Reading a mixed polar and greasy site on a flowering-promoting factor 1-like protein

The target is Flowering-promoting factor 1-like protein 2, a plant protein, and the binder is an antibody Fv. The site poses a split chemical problem. One side is a polar loop, His46 to Asp52, with exposed backbone. The other is a helical face where Val66, Tyr69 and Val73 sit among the charged Asp70 and Lys74. A binder has to satisfy hydrogen bonds and charges while also covering greasy surface.

Everything here is computed: a structure prediction model supplies both the poses and the score behind each verdict, and no assay has tested them. Residues are numbered sequentially along each chain shown, and H: and L: mark the binder's heavy and light chains.

Target sequence: MSTRRSKVLVYLPTNQVISSYSVLEQILKGLGWERYSGVPDLLQYHKHSSNDLISLPRDFSRFNSVYMYDIVVKNPNVFHVRDM
Starting design, the first parent: VH: QVQLKQSGPGLVQPGGSLSITCTVSGFELKYYSVHWVRQSPGKGLEWLGVIWFKGNTSYNTPFTSRLSINKDNSKSQVFFKMNSLQSNDTAIYYCARLDDGLRDVIAYWGQGTLVTVSA VL: DIQMTQSPVILSVSPGERVSFSCRASQSINYRLHWYQQRTNGSPRLLIKYALFLASGIPSRFSGSGSGTDFTLSINSVESEDIADYYCQQRSGNIFTFGAGTKLELK

Computed backbone of the complex, before any changes:
């Protein structure tokens, strides 16, 4: 049984679909987010100017719309969640 | 494993002050914000404010003049103080932490502290 | 300011029945609607996040649906341990807003 995500995260400035954590990290770093070595089981980022901490499951296959929507709210007007 | 434990109940006279200590375990206050919510018969569940992981605070507008939240990261303690209590401040007060990586979602709640304001 | 309206105020059901709880937002909140359970003398407990996703440790008899302004929490076969108050919640800016709750009781 294939695991199919019904949603994707899009980076609005370039219309780029986030297809991997490598892609996402490059974009987040450009937005001022830095890797954060907090909880070992999570992939985490922090930003000096923000009260937020981005925390993601380490396995991209578990990156579902819950996390995508959370990234949208932490980066206003930068990302969008849409149907595949 | 994540726990928030609150100091015990309070009886406050009108005009008095409320102090609650929230002691956390299973996570570090250096990296996680702590929110405060109360529950009263008149207003139900009501968000009061937050101490952000960086140490700054944000308060709900009605409480800005009388609410003060502080913390000690090394002791894993958050200190909630509210002044000028009146009868409609009678409520159960909770400290709470969000779900990992989710801004909207409160996943962990303290046991609550019943505060009664009576003449 | 977004208001959250829950209905009905009280649901009375027999064990094993399906029950549904309604929550309506005064403006679209997309999927940003979360559900909590509170048993007598207990703290709120997260049930459903982002309208659809069960929180860790929540039994599969609970489910959520909806988007925009209209949201539903369902229990497909009510058990005695489900006797509680149920709240919906959203966040706008820094402000968390909760519905007034729906009480579930057994007949």
């Amino acid at each position: 049984m294939s695991t199919r995500r019904s949603k994707v995260l899009v980076y609005l400035p370039t219309n780029q679909v986030i297809s991997s954590y490598s892609v996402l990290e490059q974009i987040l770093k450009g937005l001022g987010w830095e890797r954060y070595s907090g909880v070992p089981d999570l992939l985490q980022y922090h930003k000096h100017s923000s009260n937020d901490l981005i925390s993601l499951p380490r396995d991209f296959s578990r990156f579902n719309s819950v996390y995508m929507y959370d990234i949208v709210v932490k980066n206003p007007n930068v990302f969008h969640v849409r149907d595949m | 494993q994540v726990q928030l434990k609150q100091s015990g109940p309070g009886l406050v006279q009108p005009g008095g002050s409320l102090s609650i200590t929230c002691t956390v375990s299973g996570f570090e206050l250096k990296y996680y914000s702590v929110h405060w919510v109360r529950q009263s018969p008149g207003k139900g569940l009501e968000w009061l404010g937050v101490i952000w992981f960086k140490g700054n605070t944000s308060y709900n507008t009605p409480f800005t003049s009388r609410l003060s939240i502080n913390k000690d990261n090394s002791k894993s303690q958050v200190f909630f103080k509210m002044n000028s209590l009146q009868s409609n401040d009678t409520a159960i007060y909770y400290c709470a932490r969000l779900d990992d990586g989710l801004r909207d979602v409160i996943a962990y709640w303290g046991q609550g502290t019943l505060v009664t304001v009576s003449a | 300011d977004i208001q959250m309206t829950q209905s009905p105020v009280i649901l009375s059901v027999s064990p094993g029945e399906r029950v549904s709880f309604s929550c309506r937002a005064s403006q679209s909140i997309n999927y940003r609607l979360h559900w909590y359970q509170q048993r007598t003398n207990g703290s709120p407990r997260l049930l459903i996040k982002y309208a659809l996703f069960l929180a860790s440790g929540i039994p599969s008899r609970f489910s959520g649906s909806g988007s925009g302004t209209d949201f539903t929490l369902s229990i497909n076969s009510v058990e005695s341990e489900d006797i509680a108050d149920y709240y919906c919640q959203q966040r706008s800016g820094n402000i968390f807003t909760f519905g007034a709750g729906t009480k579930l009781e057994l007949k």

In the starting model, H:Arg103 pairs with the target's Asp52, H:Lys54 hydrogen-bonds to the backbone of the His46–Asp52 loop, and L:Tyr50 and L:Phe53 cover Val66.

Trial 1: what does H:F53A do in CDR-H2?
Prediction: it ranks worse, and the parent stays. H:Phe53 is only lightly in touch with the target's Asn51 and Asp52, and the model places Ala53 without confidence. The likely cost is the lost aromatic surface, which a methyl group cannot replace.

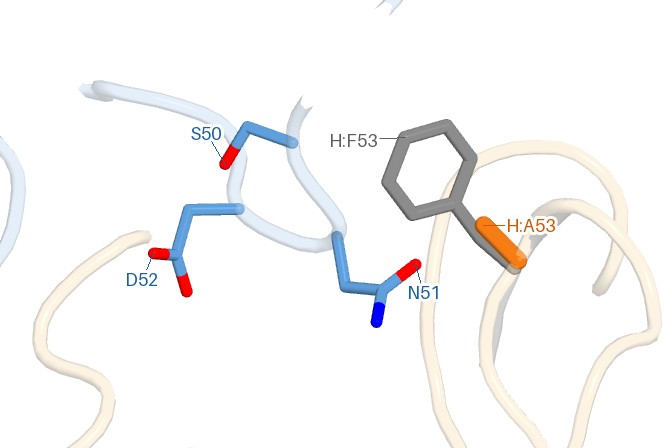
H:F53A, with the old side chain in gray, the new one in orange and the target's Ser50, Asn51 and Asp52 in blue, the variant laid onto the earlier design's pose. In every panel, a dashed line is a polar contact in that particular model; the discussion ignores those that don't recur across predictions.

Trial 2: what if H:Y31K in CDR-H1 and L:Y50F in CDR-L2 arrive together?
Prediction: the pair is inferior by the score, so the parent stays. H:Tyr31 rests against the target's Tyr36, and L:Tyr50 against Val66 and Tyr69; neither replacement is placed confidently. Lysine gives up an aromatic ring and phenylalanine a hydroxyl, and either loss could matter. The trial cannot separate them.

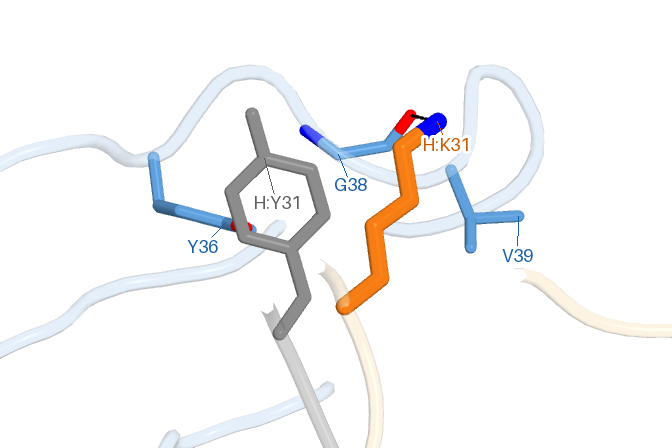
H:Y31K beside the target's Tyr36, Gly38 and Val39.

Trial 3: can leucine stand in for phenylalanine in CDR-L2, as L:F53L?
Prediction: it comes out behind, and the parent is kept. L:Phe53 covers the target's Val66, while the position of Leu53 is uncertain. Leucine is greasy too, so hydrophobicity alone does not explain the drop; losing a settled contact with Val66 may contribute.

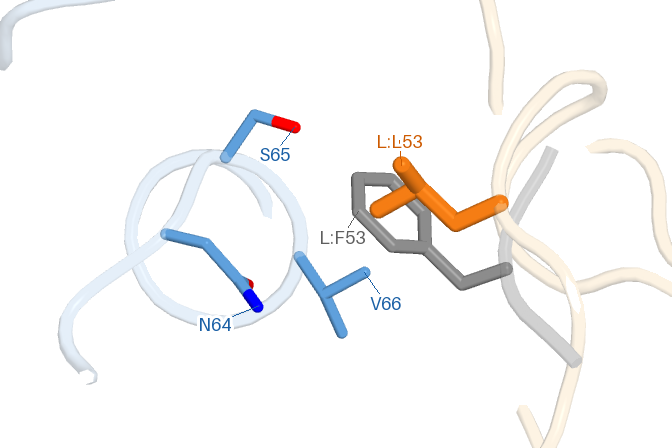
L:F53L beside the target's Asn64, Ser65 and Val66.

Trial 4: how does H:L102I in CDR-H3 fare alongside L:Y50N in CDR-L2?
Prediction: predicted affinity is lower, and the parent stays. H:Leu102 lies against the target's Val66 and Asp70, and L:Tyr50 against Val66 and Tyr69. Both new side chains lack a reliable position. Asparagine is smaller and more polar than tyrosine, a plausible handicap beside Val66, but the isoleucine may share the blame.

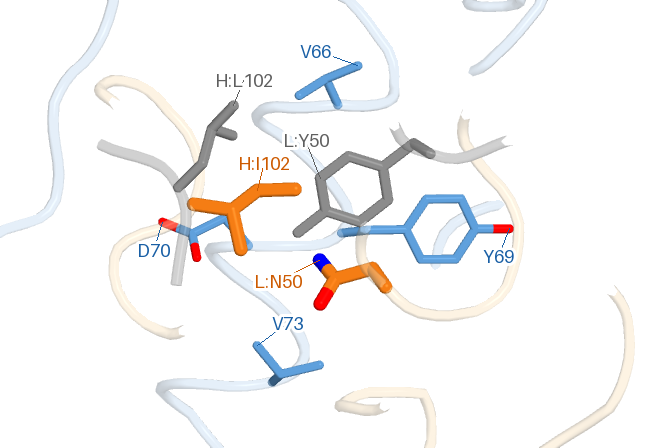
H:L102I and L:Y50N beside the target's Val66, Tyr69, Asp70 and Val73.

Trial 5: what about a charge at one position and no side chain at another, H:L102D/L:F53G?
Prediction: the double mutation ranks worse, leaving the parent in place. Both original residues touch the target's Val66, and H:Leu102 also meets Asp70. Neither new residue is modelled with confidence. Aspartate would bring negative charge toward Asp70, and glycine offers no side chain to cover Val66; the two effects remain tangled.

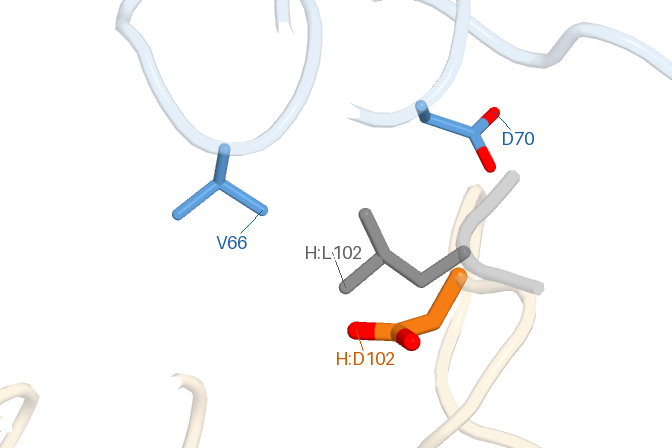
H:L102D beside the target's Val66 and Asp70.

Trial 6: what does H:R103N change in CDR-H3?
Prediction: it comes out far ahead and becomes the new parent. H:Arg103 has a salt bridge with the target's Asp52, but also crowds against Val73 and Lys74. Asn103 gives up that salt bridge, hydrogen-bonds to Lys74 and to the backbone of Leu53, and touches Leu53's side. Nearby, L:Tyr50 gains a hydrogen bond to Asp70. One inference is that a short, neutral, polar side chain suits the neighborhood of positively charged Lys74 better than another positive charge.

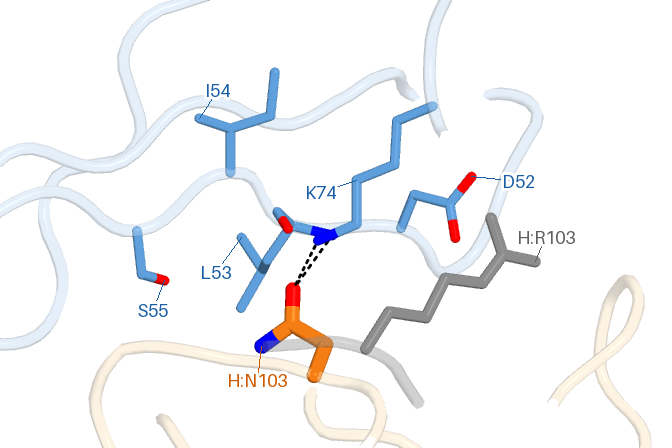
H:R103N beside the target's Asp52, Leu53, Ile54, Ser55 and Lys74, the old binder laid onto the new pose.

Trial 7: what follows from H:K30I in CDR-H1 with L:N94T in CDR-L3?
Prediction: the pair is far inferior by the score, and the parent stays. Residue H:30 has only a faint contact with the target's Tyr36 before and after. L:Asn94 hydrogen-bonds to Asn51, whereas Thr94 holds no steady contact. H:Asn103 also swaps its Lys74 and Leu53 contacts for Asp52. The lost hydrogen bonds may explain part of the fall, though the pair leaves the cause shared.

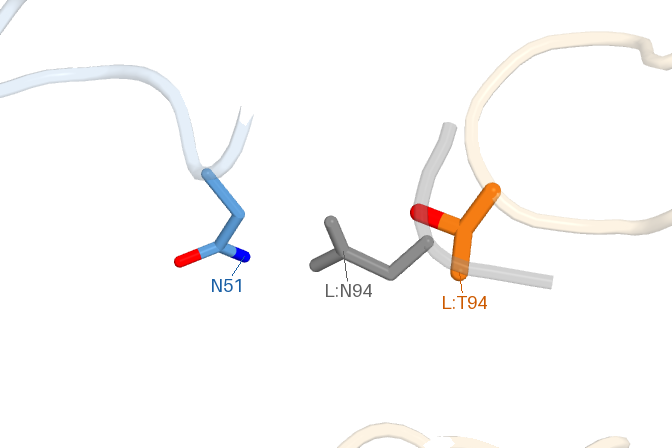
L:N94T beside the target's Asn51.

Trial 8: in this newer parent, what does L:F53V do?
Prediction: it ranks level, so the parent is retained. L:Phe53 now spans the target's Ser65, Val66 and Tyr69, while Val53 keeps only Tyr69. The smaller contact brings no clear penalty, perhaps because the remaining greasy contact is enough here.

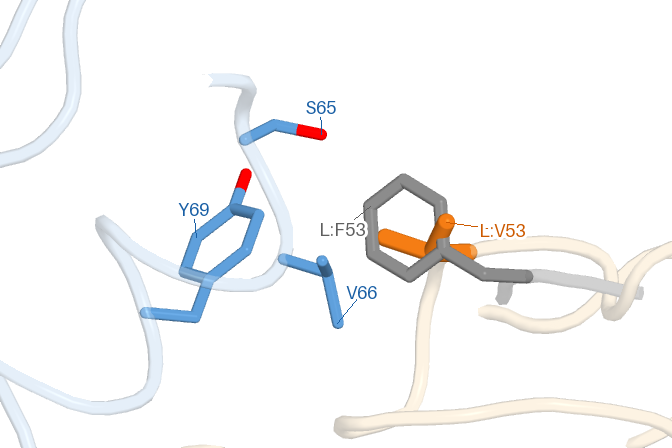
L:F53V beside the target's Ser65, Val66 and Tyr69.

Trial 9: is H:F53L a workable exchange in CDR-H2?
Prediction: it ranks far worse, and the parent stays. H:Phe53 now sits against the target's Tyr36 and Leu53; the model gives Leu53 on the binder no dependable position. Since leucine is also hydrophobic, the aromatic ring itself probably matters, in keeping with the alanine result at this position.

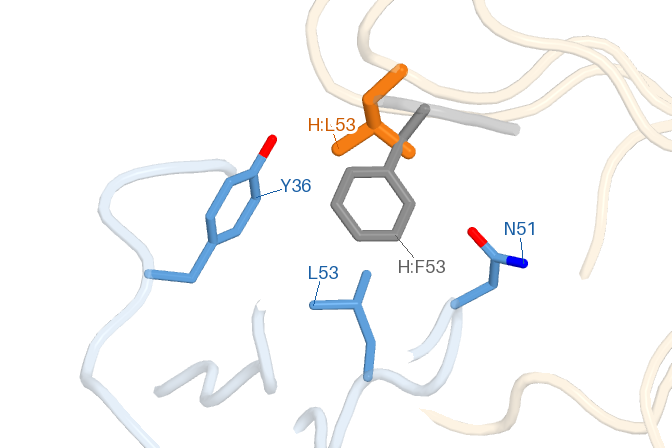
H:F53L beside the target's Tyr36, Asn51 and Leu53, the variant laid onto the earlier design's pose.

Trial 10: what does a large side chain do in CDR-H3, as H:G101Y?
Prediction: it is superior by the score and becomes the parent. H:Gly101 only grazes the target's Ser55 and Tyr67. Tyr101 reaches Leu42, Leu56, Pro57 and Tyr67, a largely greasy patch. H:Leu102 loses Val66 and H:Asn103 loses its contact with Leu53's side, so the new coverage probably outweighs those losses.

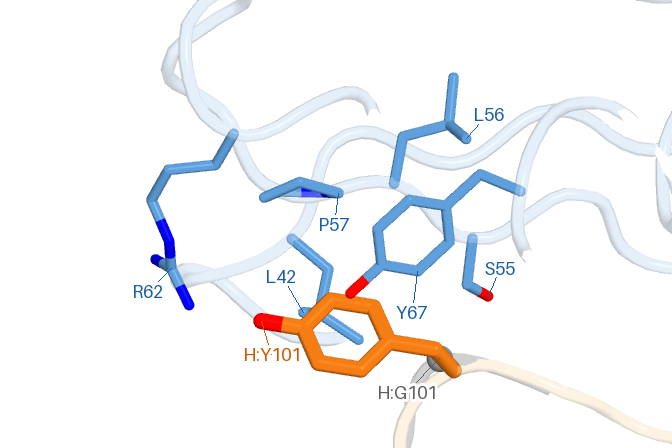
H:G101Y beside the target's Leu42, Ser55, Leu56, Pro57, Arg62 and Tyr67.

Trial 11: what does H:S33N do in CDR-H1?
Prediction: it comes out behind, and the parent stays. Neither Ser33 nor Asn33 holds a steady contact with the target, so any effect must be indirect. Elsewhere, H:Phe53 loses Leu53, H:Lys54 loses the backbone of Ser50, and H:Asn56 loses Asn51, while H:Tyr31 gains Pro40. The contacts do not show why a change at 33 brings these shifts.

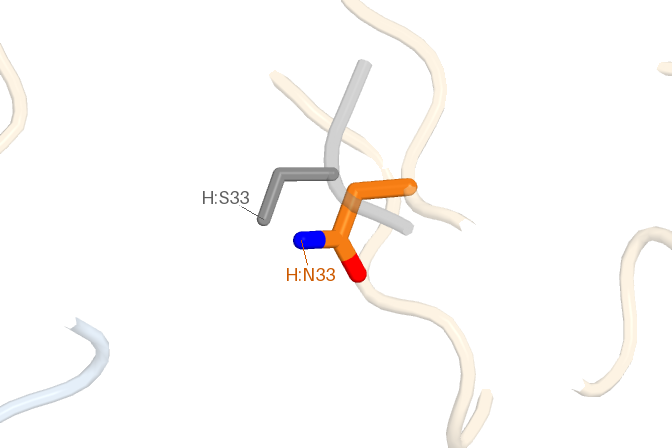
H:S33N, with no target residue close enough to be drawn.

Trial 12: should position 103 be greasy instead, as H:N103L?
Prediction: predicted affinity is lower, and the parent remains. Asn103 hydrogen-bonds to the target's Lys74 and the backbone of Leu53. Leu103 touches Asp52 and Leu53 but can make neither side-chain hydrogen bond. That loss of polarity is the likely cost, even though H:Leu102 regains Val66.

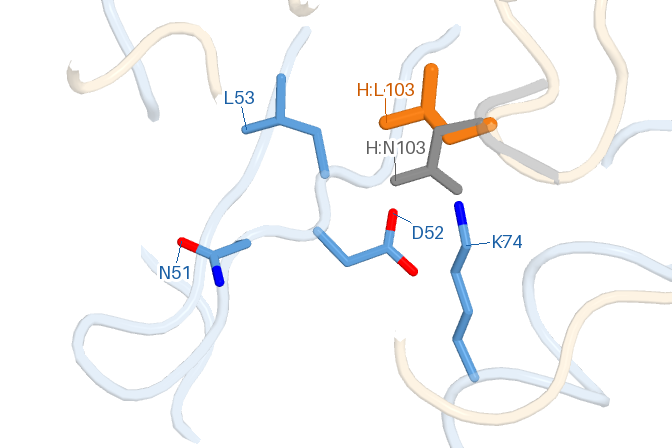
H:N103L beside the target's Asn51, Asp52, Leu53 and Lys74.

Trial 13: what if H:S33N returns together with H:L98T, in CDR-H3?
Prediction: the pair ranks better and becomes the parent. None of the four side chains, old or new, steadily touches the target. H:Tyr101 gains Ser55, and H:Asn103 gains the backbone of Asn51 and the side of Leu53. Because S33N alone ranks worse on the same parent, L98T appears to change the result, but it is never tried alone. The contacts do not reveal how.

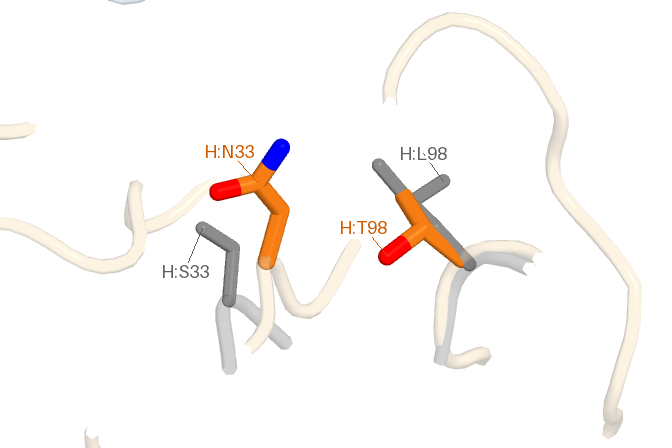
H:S33N and H:L98T, with no target residue close enough to be drawn.

Trial 14: does a hydroxyl help in CDR-L2, as L:F53Y?
Prediction: it scores about the same, so the parent stays. Tyr53 keeps Phe53's contacts with the target's Ser65, Val66 and Tyr69 and adds a hydrogen bond to Ser65. Meanwhile H:Asn103 loses the backbone of Asn51 and L:Leu52 loses Tyr69, which may offset the gain.

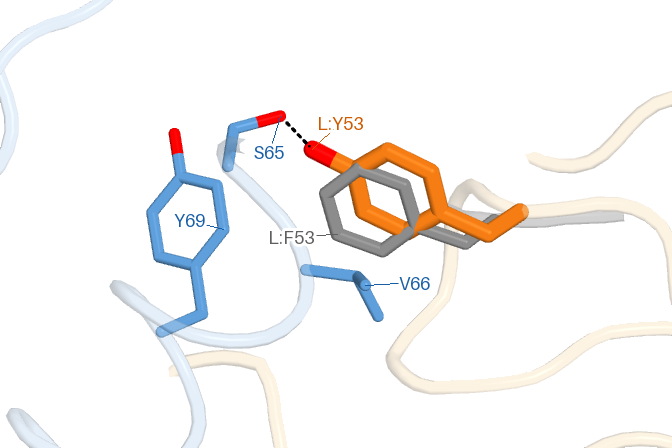
L:F53Y beside the target's Ser65, Val66 and Tyr69.

Trial 15: how do H:Y101M in CDR-H3 and L:Y50H in CDR-L2 perform together?
Prediction: the pair ranks on a par with the parent, which is kept. Met101 retains Tyr101's contacts with the target's Leu42, Ser55, Leu56, Pro57 and Tyr67 but loses the hydrogen bond to Arg62. His50 keeps its hydrogen bond to Asp70 and loses Val73. Most contacts survive, which fits the tie, though opposing effects could be hidden.

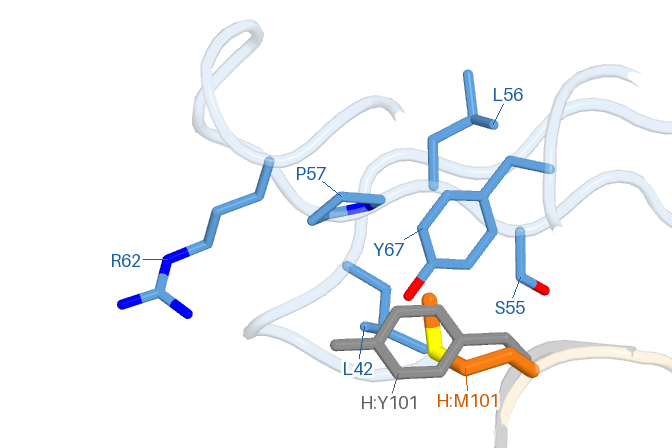
H:Y101M beside the target's Leu42, Ser55, Leu56, Pro57, Arg62 and Tyr67.

Trial 16: can CDR-L2 take a small, polar residue, as L:F53T?
Prediction: there is no clear difference by the score, and the parent stays. Thr53 keeps the target's Val66 but loses Ser65 and Tyr69. Elsewhere, H:Asp104 gains a salt bridge with Lys74 and L:Tyr50 gains Tyr69, which may compensate.

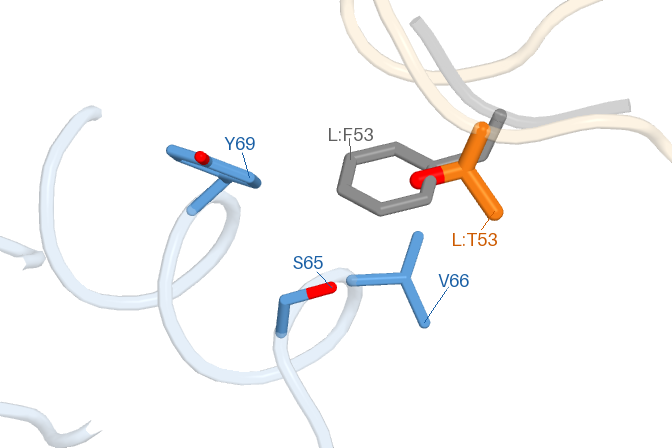
L:F53T beside the target's Ser65, Val66 and Tyr69.

Trial 17: what does H:S58N do in CDR-H2?
Prediction: it comes out even, and the parent stays. Both Ser58 and Asn58 meet the target's Asn51 only weakly, so the larger polar side chain adds little that the model can see.

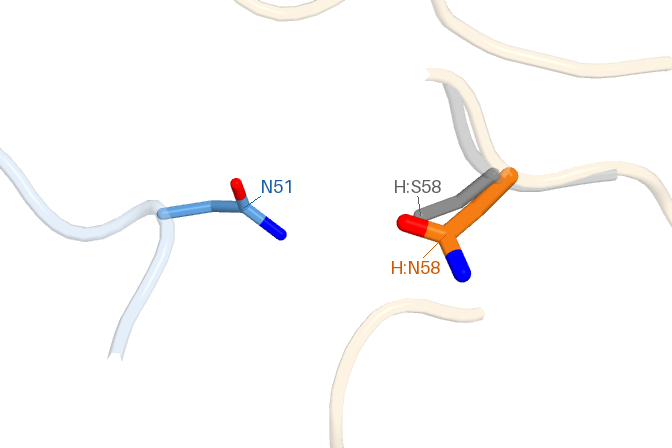
H:S58N beside the target's Asn51.

The overall best is therefore the parent from trial 13, carrying H:R103N, H:G101Y, H:S33N and H:L98T. It ranks far better than the starting design in the prediction.

Best design: VH: QVQLKQSGPGLVQPGGSLSITCTVSGFELKYYNVHWVRQSPGKGLEWLGVIWFKGNTSYNTPFTSRLSINKDNSKSQVFFKMNSLQSNDTAIYYCARTDDYLNDVIAYWGQGTLVTVSA VL: DIQMTQSPVILSVSPGERVSFSCRASQSINYRLHWYQQRTNGSPRLLIKYALFLASGIPSRFSGSGSGTDFTLSINSVESEDIADYYCQQRSGNIFTFGAGTKLELK

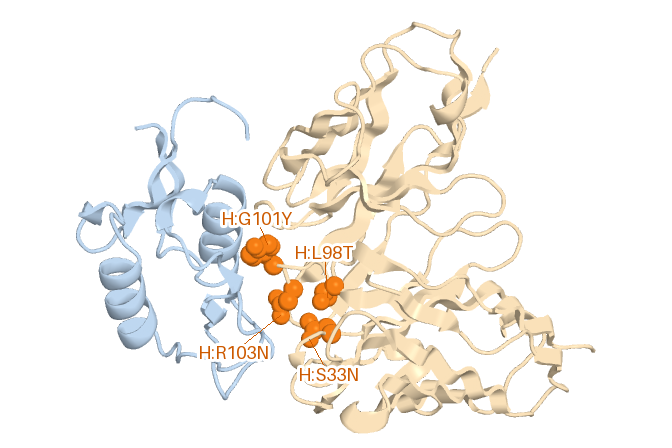
The whole final complex, target in pale blue and binder in pale orange, with the side chains that differ from the start as orange spheres.

What does this target want from a binder? The predictions favor a short, polar side chain at H:103, near Lys74 and the backbone around Leu53: asparagine outranks both arginine and leucine. At H:101 they favor reach and bulk over glycine, to cover Leu42, Leu56, Pro57 and Tyr67. Methionine looks workable there, though it is tested only alongside L:Y50H. At H:53 they favor phenylalanine against Tyr36 and Leu53; alanine and leucine both lose.

On the light chain, L:Tyr50 serves Asp70 and Val73, and histidine may substitute, but every change there comes with another mutation. L:53 is forgiving in the later parents, where valine, tyrosine and threonine all tie, although leucine ranks worse in the starting design. Keeping L:Asn94 for its hydrogen bond to Asn51 looks prudent, if unproven, because its replacement is tested only in a pair.

The predictions advise against trading away H:Phe53's ring or the polarity of H:Asn103. Aspartate at H:102, near Asp70, also looks risky, though it is tested only with a second change. Finally, residues that never touch the target still count: H:S33N falls behind alone and comes out ahead with H:L98T, so such mutations are best judged in combination.